# Recognition of an exposed strand on a ubiquitin-like domain

A phenylalanine stood out from an exposed strand of the target, a ubiquitin-like domain-containing protein from flowering plants (Mesangiospermae). Around it lay the site addressed by a 79-residue minibinder.

Target sequence: MQAMYIRVKRNRTTYFIQCDPTETILQIKEKLYNLIDQPVNDQRLILMPAGDVLEDSKSLADQKVENDAVVALTLRKDDNAFEDVNIVRPNDFYQSHDSEGGANW

Starting binder: DNEIKVVAGVYGNLKDRIKFFKNVLEFSLDAYKEPGDFEELRELAKQMLSLAKKNKKKKAIKDYEKILKKIEKKIKEAQ

In silico complex, binder last:
Amino acid sequence: MQAMYIRVKRNRTTYFIQCDPTETILQIKEKLYNLIDQPVNDQRLILMPAGDVLEDSKSLADQKVENDAVVALTLRKDDNAFEDVNIVRPNDFYQSHDSEGGANW
Amino acid sequence: DNEIKVVAGVYGNLKDRIKFFKNVLEFSLDAYKEPGDFEELRELAKQMLSLAKKNKKKKAIKDYEKILKKIEKKIKEAQ
Repeated sequence: MQAMYIRVKRNRTTYFIQCDPTETILQIKEKLYNLIDQPVNDQRLILMPAGDVLEDSKSLADQKVENDAVVALTLRKDDNAFEDVNIVRPNDFYQSHDSEGGANW
Repeated sequence: DNEIKVVAGVYGNLKDRIKFFKNVLEFSLDAYKEPGDFEELRELAKQMLSLAKKNKKKKAIKDYEKILKKIEKKIKEAQ
């Protein structure tokens, strides 16, 4: 098995997750559950920048998730919907302050 | 500017974690082009340096200090 990592991003947080190409997305979500206390069923992982939603039963390799990939994490809002992707870049505070897009000022 | 958070997943013993994240940072210094990515790398390097200091790992301390200096230089160059 070859060690790799992905960068799981949500809001201002980046989770550097050690994994290998044969792991499934379900296994990645289980690792995230241990870090963020959010059940697997409440997690959605999205390969960036393409925006492909990653399937629980398929491996990283099967879905072309490469080393150092950026994967967005979104959490379930209610039974029917997940939050929108929101990745806050470091050093964007000054620019974000002038922006109309933020939900929380 | 300010409270970006970086969380390194828990993996193996201390030696393996130190080696793994050193490789992460070295790969990323070669590959990354955007200033925001370097800020994340700085936070990761600071966490690993703190871990190495806490555990008195002299070689790792020197390695991460060198990496941190390279990251700081990249941040300055990107401004």

The binder's first strand paired with the target backbone from R12 to that phenylalanine, F16. Its first helix covered target Y5, and its second brought acidic side chains to target R7 and K9.

Every structure described here, and every gain, loss or tie, came from computation rather than measurement. Each candidate carried one or more changes to the binder and was compared with the reference, the best design up to that point.

## The basic patch and the rim

The first candidate carried E40->K, at a second-helix glutamate that formed salt bridges with target R7 and K9 and a hydrogen bond with T14. It ranked far worse. No reliable binding mode emerged, probably because the lysine put a positive charge against an already positive patch.

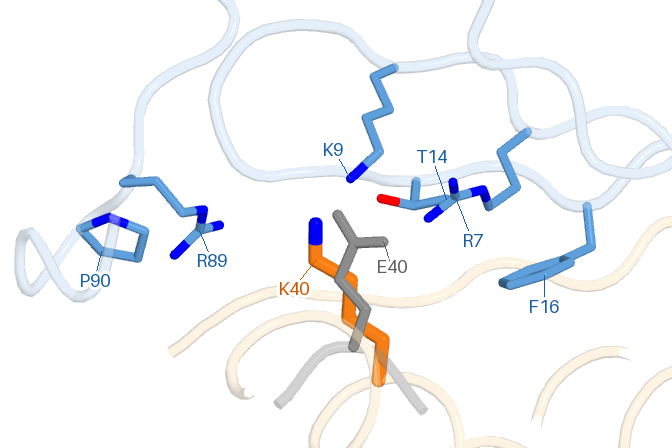
E40->K near target R7, K9 and T14, with the old side chain in gray, the new one in orange and target residues in blue. Only one of the repeated predictions is pictured each time, with dashes for its possible hydrogen bonds; only those that persist from model to model count as bonds in the text.

F27->N replaced a first-helix ring that rested against target D68. The ranking hardly moved. The asparagine made no lasting contact and binder Y32 lost its hydrogen bonds, although a new salt bridge from binder E34 to target R89 may have compensated.

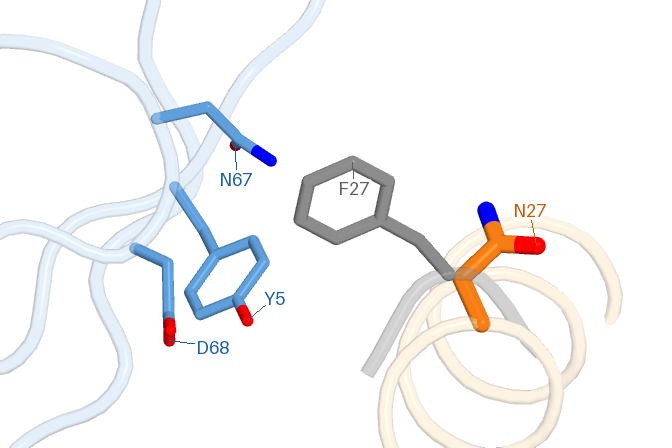
F27->N beside target Y5, N67 and D68.

G36->F added a ring where the second helix only grazed target P90. This candidate ranked about level with the reference. The ring settled against P90, but binder I4 lost its hold there, suggesting that one contact had been traded for another.

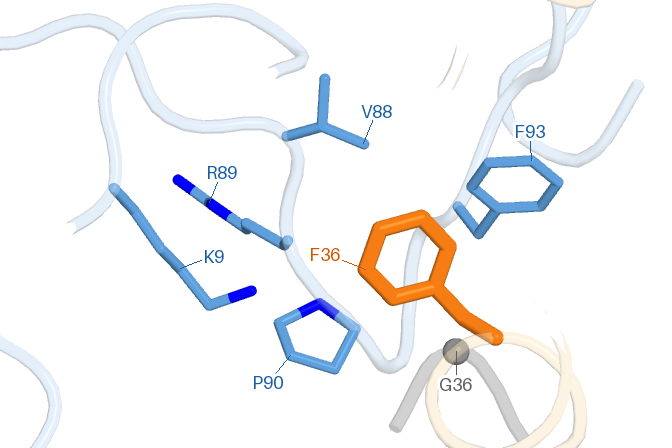
G36->F with target V88, R89, P90 and F93.

## The paired strands and the face around F16

I4->Y and G9->I came together. Binder I4 had leaned on target P90, while G9 offered only backbone hydrogen bonding to target F16. The pair ranked about the same as the reference. The tyrosine added contacts with target R12 and T14, and the isoleucine reached I17, L35 and the backbone of Q18. Binder Y11 lost its packing on I17, which may have offset these gains.

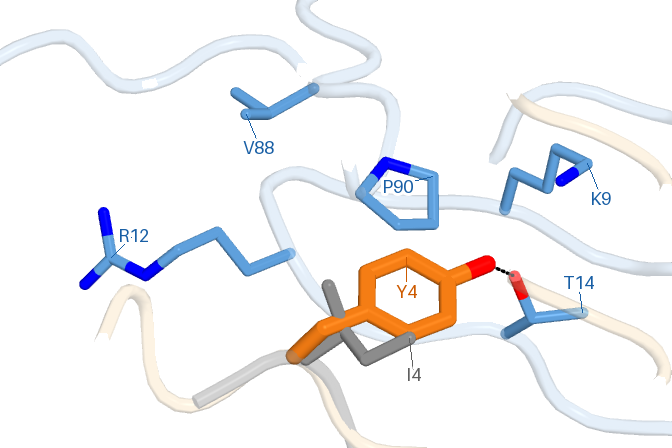
I4->Y among target R12, T14 and P90.

V6->S put a small polar residue in place of a strand valine lying against target F16. The ranking was essentially unchanged, and the starting design remained the reference. Serine still touched F16, so the position apparently did not require a branched hydrophobic group.

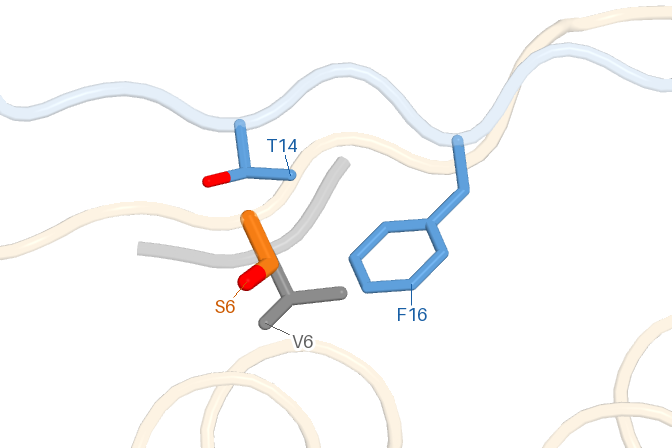
V6->S next to target T14 and F16.

The next candidate combined E3->D, Y11->K, F21->W and E40->Y. Binder E3 and F21 had only brushed target R12 and F16, respectively; Y11 lay against target I17 and Q18, and E40 held the basic patch. It ranked better and became the reference, with all four changes carried forward.

The tryptophan spread across target Y5, F16, I17 and Q18. The tyrosine gave up the salt bridges, but packed against target R12, T14 and F16 and hydrogen-bonded to the R12 backbone. Binder D3 and K11 made little contact. Broader aromatic cover of F16 was a plausible cause, though no change was tested alone.

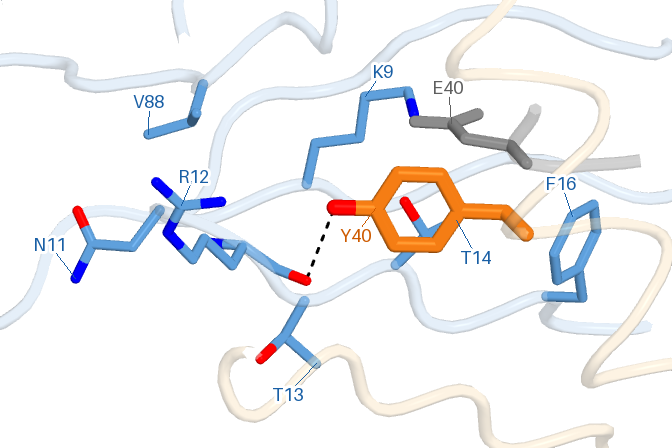
E40->Y with target K9, R12, T14 and F16.

## The helices and their neighbouring loops

N2->L and G36->I altered residues in marginal contact with target R12 and P90, while W21->N and Y40->T in the same candidate replaced the rings flanking target F16. The result ranked far worse. The complex could not be modelled with confidence, perhaps because small polar groups could not replace that aromatic surface.

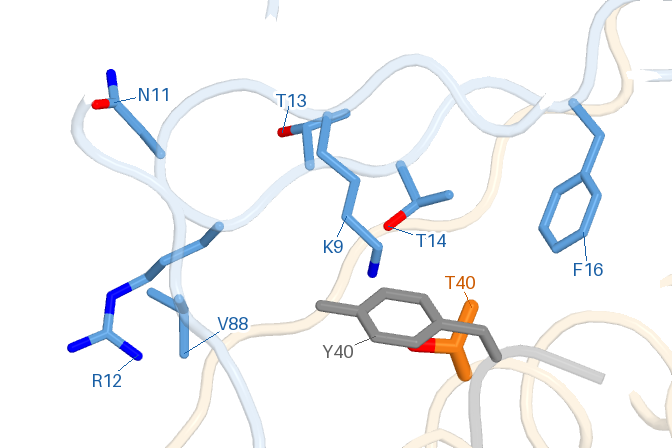
Y40->T near target R12, T14 and F16.

L41->P changed a second-helix leucine that touched target F16. Alone, it left the design ranking far worse, with no dependable placement on the target. Proline lacks the amide hydrogen needed within a helix, so it probably distorted this one as well as removing the leucine's packing.

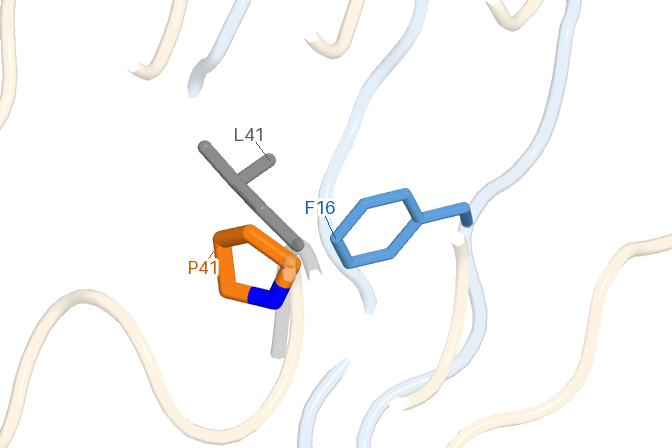
L41->P beside target F16.

Y32->W, G36->A, L41->V and L44->Q were made together. Binder Y32 had hydrogen-bonded from its loop to target Y5, R7 and D68, G36 skimmed target P90, and both leucines met target F16. This combination ranked far worse and yielded no credible complex. Poorer hydrophobic cover of F16 or loss of the tyrosine's fit could each have contributed.

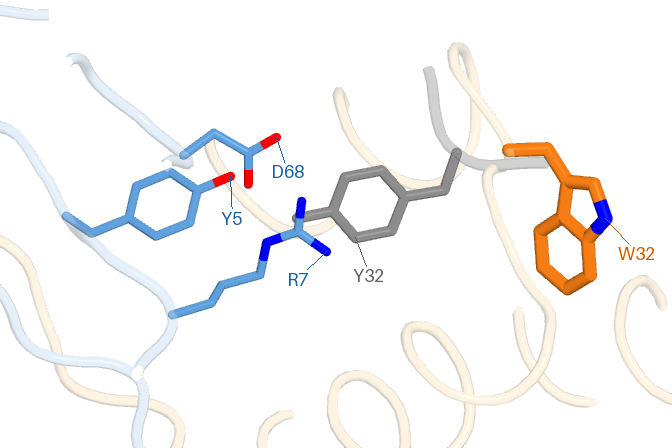
Y32->W, laid onto the earlier design's pose, with target Y5, R7 and D68.

## The ends of the strand and the surface around target Y5

K5->Y was paired with K11->S. Binder K5 had lain against target T13 and bonded to the T14 backbone, whereas K11 scarcely reached target Q18. The candidate ranked far worse. Its placement was uncertain, and the modest side-chain contacts of the lysines did not explain so large a fall.

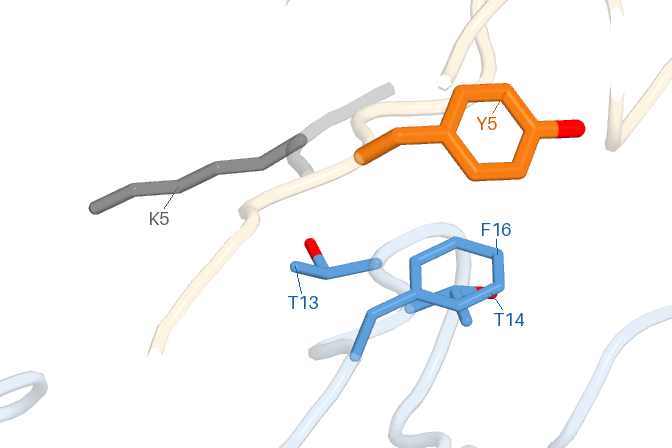
K5->Y alongside target T13, T14 and F16.

Another candidate joined N2->D and K5->L, near target R12 and T13, to F20->M and V24->T in the first helix. Binder F20 had covered target A3, Y5 and Q18, and V24 also touched that tyrosine. It ranked far worse, and no trustworthy arrangement was found. Weaker packing around target Y5 was one possible cause, but it could not be separated from the other changes.

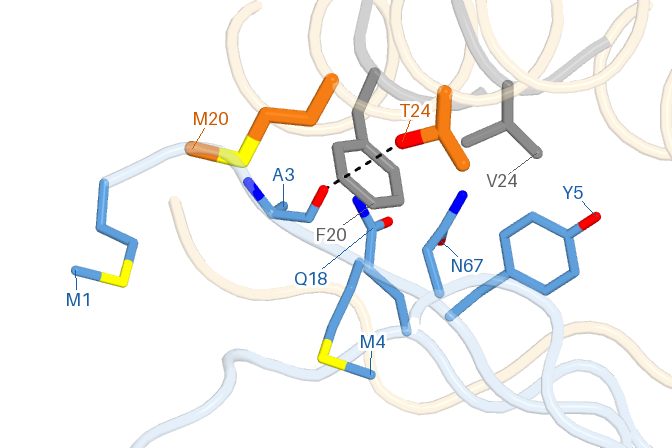
F20->M and V24->T facing target A3, M4, Y5 and Q18.

F20->I and F27->L exchanged the rings on target Y5 and D68 for aliphatic groups. They came with E34->K, at a residue just within reach of target N91, and P35->E, at one with no lasting contact. A far worse ranking followed, without a well-defined complex. Since the ring at binder position 27 had earlier proved dispensable, its loss alone seemed an unlikely explanation.

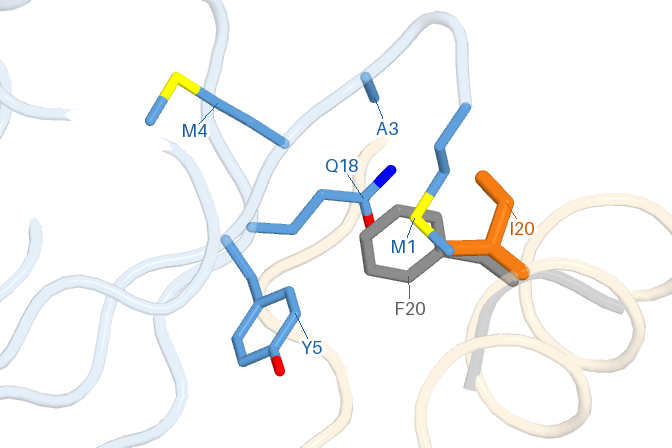
F20->I, superimposed on the earlier design's pose, near target A3, Y5 and Q18.

## The central strand and its flanks

G9->V, W21->H, P35->E and Y40->E altered the glycine paired with target F16, both rings beside F16, and a proline without steady contact. The design ranked far worse. The valine reached target I17 and L35, and binder E40 recovered its salt bridges, but neither H21 nor E35 engaged the target consistently. Lost aromatic packing may have outweighed the restored charge pairing.

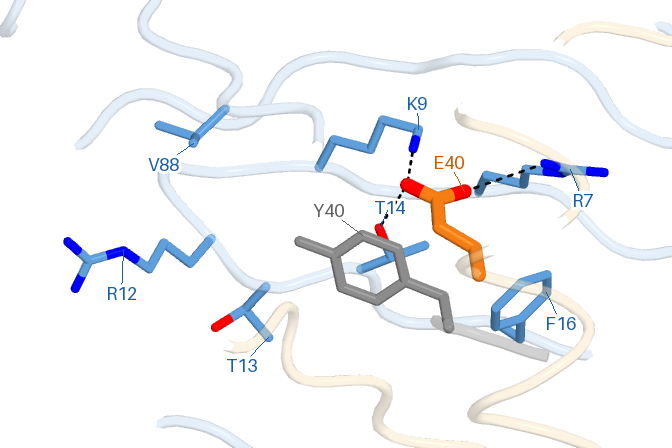
Y40->E among target R7, K9, T14 and F16.

K11->L, V24->I, Y32->D and E34->D formed the next set. Binder K11 and E34 had been peripheral, V24 touched target Y5, and Y32 bridged target Y5, R7 and D68. The set ranked far worse and gave no reliable binding mode. A short aspartate may have lost the ring's packing while being repelled by D68, although it was not tested separately.

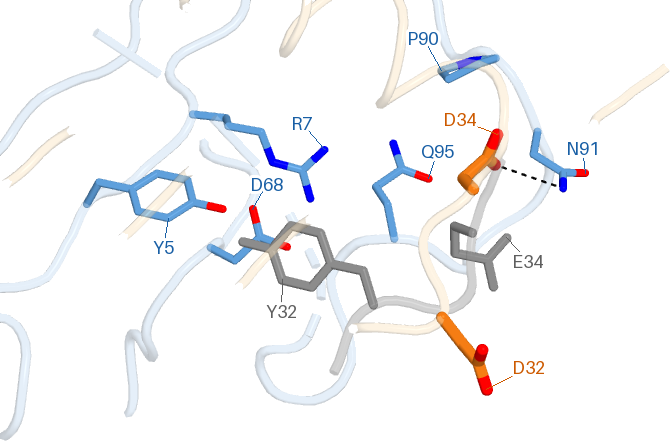
Y32->D and E34->D with target R7, D68 and N91.

V7->N changed a mid-strand valine that nestled against target Y15 and L35 while its backbone paired with F16. This candidate ranked far worse, and its position on the target was unresolved. Asparagine favors strands less than valine does, and its amide was probably costly to bury against those hydrophobic neighbours.

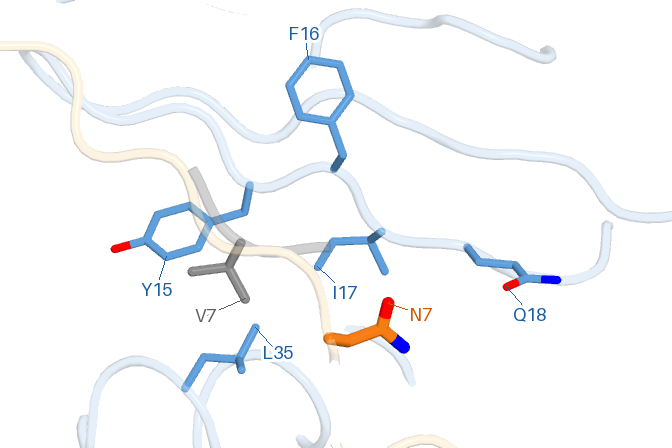
V7->N, placed on the earlier design's pose, near target Y15, F16 and L35.

K5->N and F20->T shortened the side chains lying on target T13 and on target A3, Y5 and Q18, respectively. Together they ranked about even with the reference and were not kept. The asparagine preserved strand pairing and the T13 contact, while the threonine retained only Q18. Loss of the F20 ring was therefore unlikely to explain the earlier falls by itself.

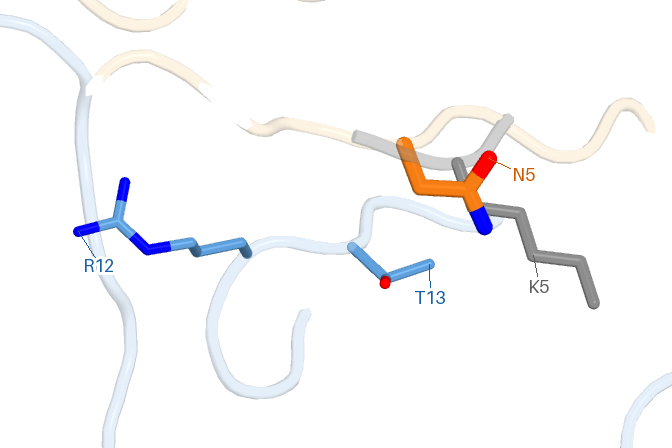
K5->N beside target R12 and T13.

## The surfaces at target L35 and P90

G9->I was made alone, at the strand glycine whose backbone bonded to target F16. It ranked better and entered the reference. The isoleucine packed against target I17, K31 and L35, and backbone pairing extended to Q18. A strand-favoring hydrophobic residue probably filled space that glycine had left open. The same change had brought no gain alongside I4->Y, when binder position 11 still held tyrosine, so its value seemed to depend on context.

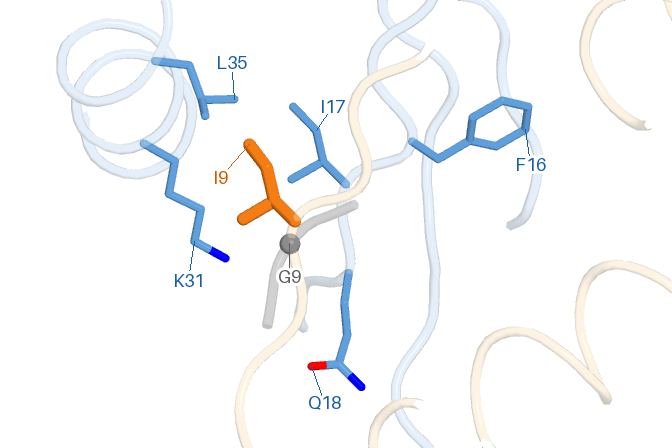
G9->I with target F16, I17, Q18, K31 and L35.

E34->S and E39->F removed a loop glutamate with no stable contact and a second-helix glutamate lying against target P90. The pair ranked better, and both changes were carried forward. The serine made no steady contact, while the phenylalanine took over the packing on P90. Aromatic faces suit proline rings, which offered a likely reason, although an effect of E34->S could not be excluded.

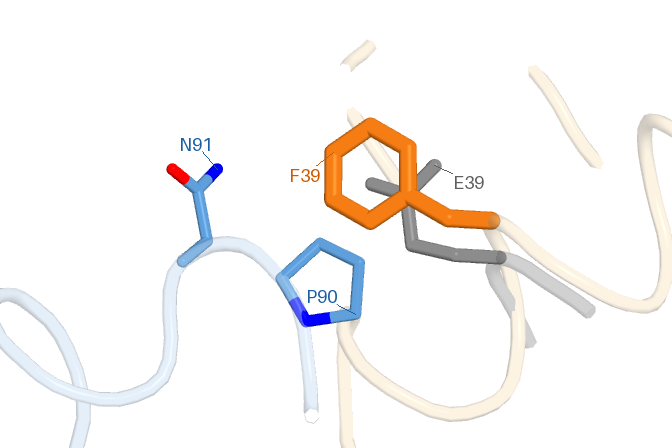
E39->F next to target P90 and N91.

I9->L and Y32->H varied the isoleucine on target I17 and L35 and the tyrosine bonded to target R7 and D68. The ranking stayed about the same, and the reference was retained. Leucine kept the packing and backbone bonds and also touched target K31. Histidine still lay against R7 and D68 and hydrogen-bonded to the latter, so both replacements appeared to preserve the essential chemistry.

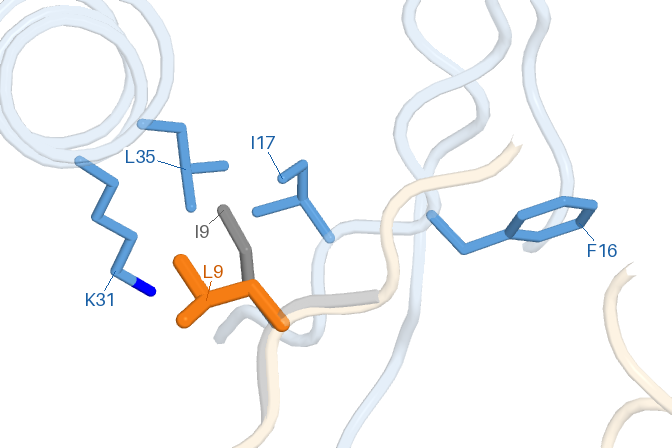
I9->L among target I17, K31 and L35.

## The interface as a whole

The best design was the candidate that introduced E34->S and E39->F, having inherited E3->D, G9->I, Y11->K, F21->W and E40->Y. It ranked far better than the start, and its interface was predicted with confidence.

Final binder: DNDIKVVAIVKGNLKDRIKFWKNVLEFSLDAYKSPGDFFYLRELAKQMLSLAKKNKKKKAIKDYEKILKKIEKKIKEAQ

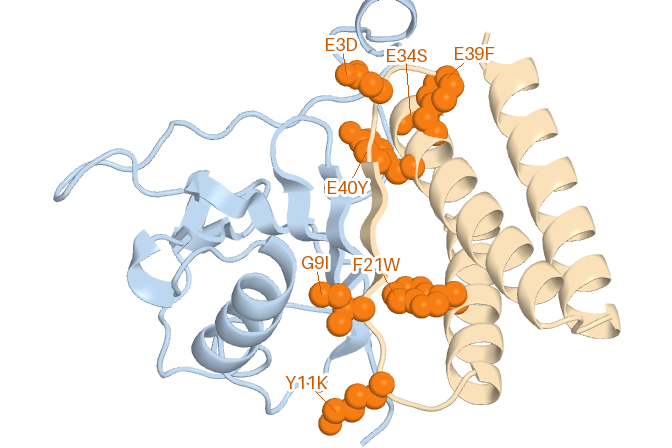
The final complex, with the target in pale blue, the binder in pale orange and side chains that differ from the start as orange spheres.

The predictions favored a binder strand paired along the target from R12 to Q18, with hydrophobic side chains facing target Y15, I17 and L35: valine at binder position 7, and isoleucine or leucine at 9. Over target F16 they favored binder W21, L41 and L44, with Y40 nearby on target R12, T14 and P90, and F39 also on P90. Support for those aromatic residues came from combined changes. At binder position 32, a ring able to hydrogen-bond, tyrosine or histidine, suited target R7 and D68.

Binder positions 5, 6, 20 and 27 each accepted a small polar residue, though without gain. The predictions most clearly disfavored lysine at 40 beside the basic patch, proline at 41 within the helix, and asparagine at 7 in the strand. They also went against combinations that stripped away the large hydrophobic side chains around target F16.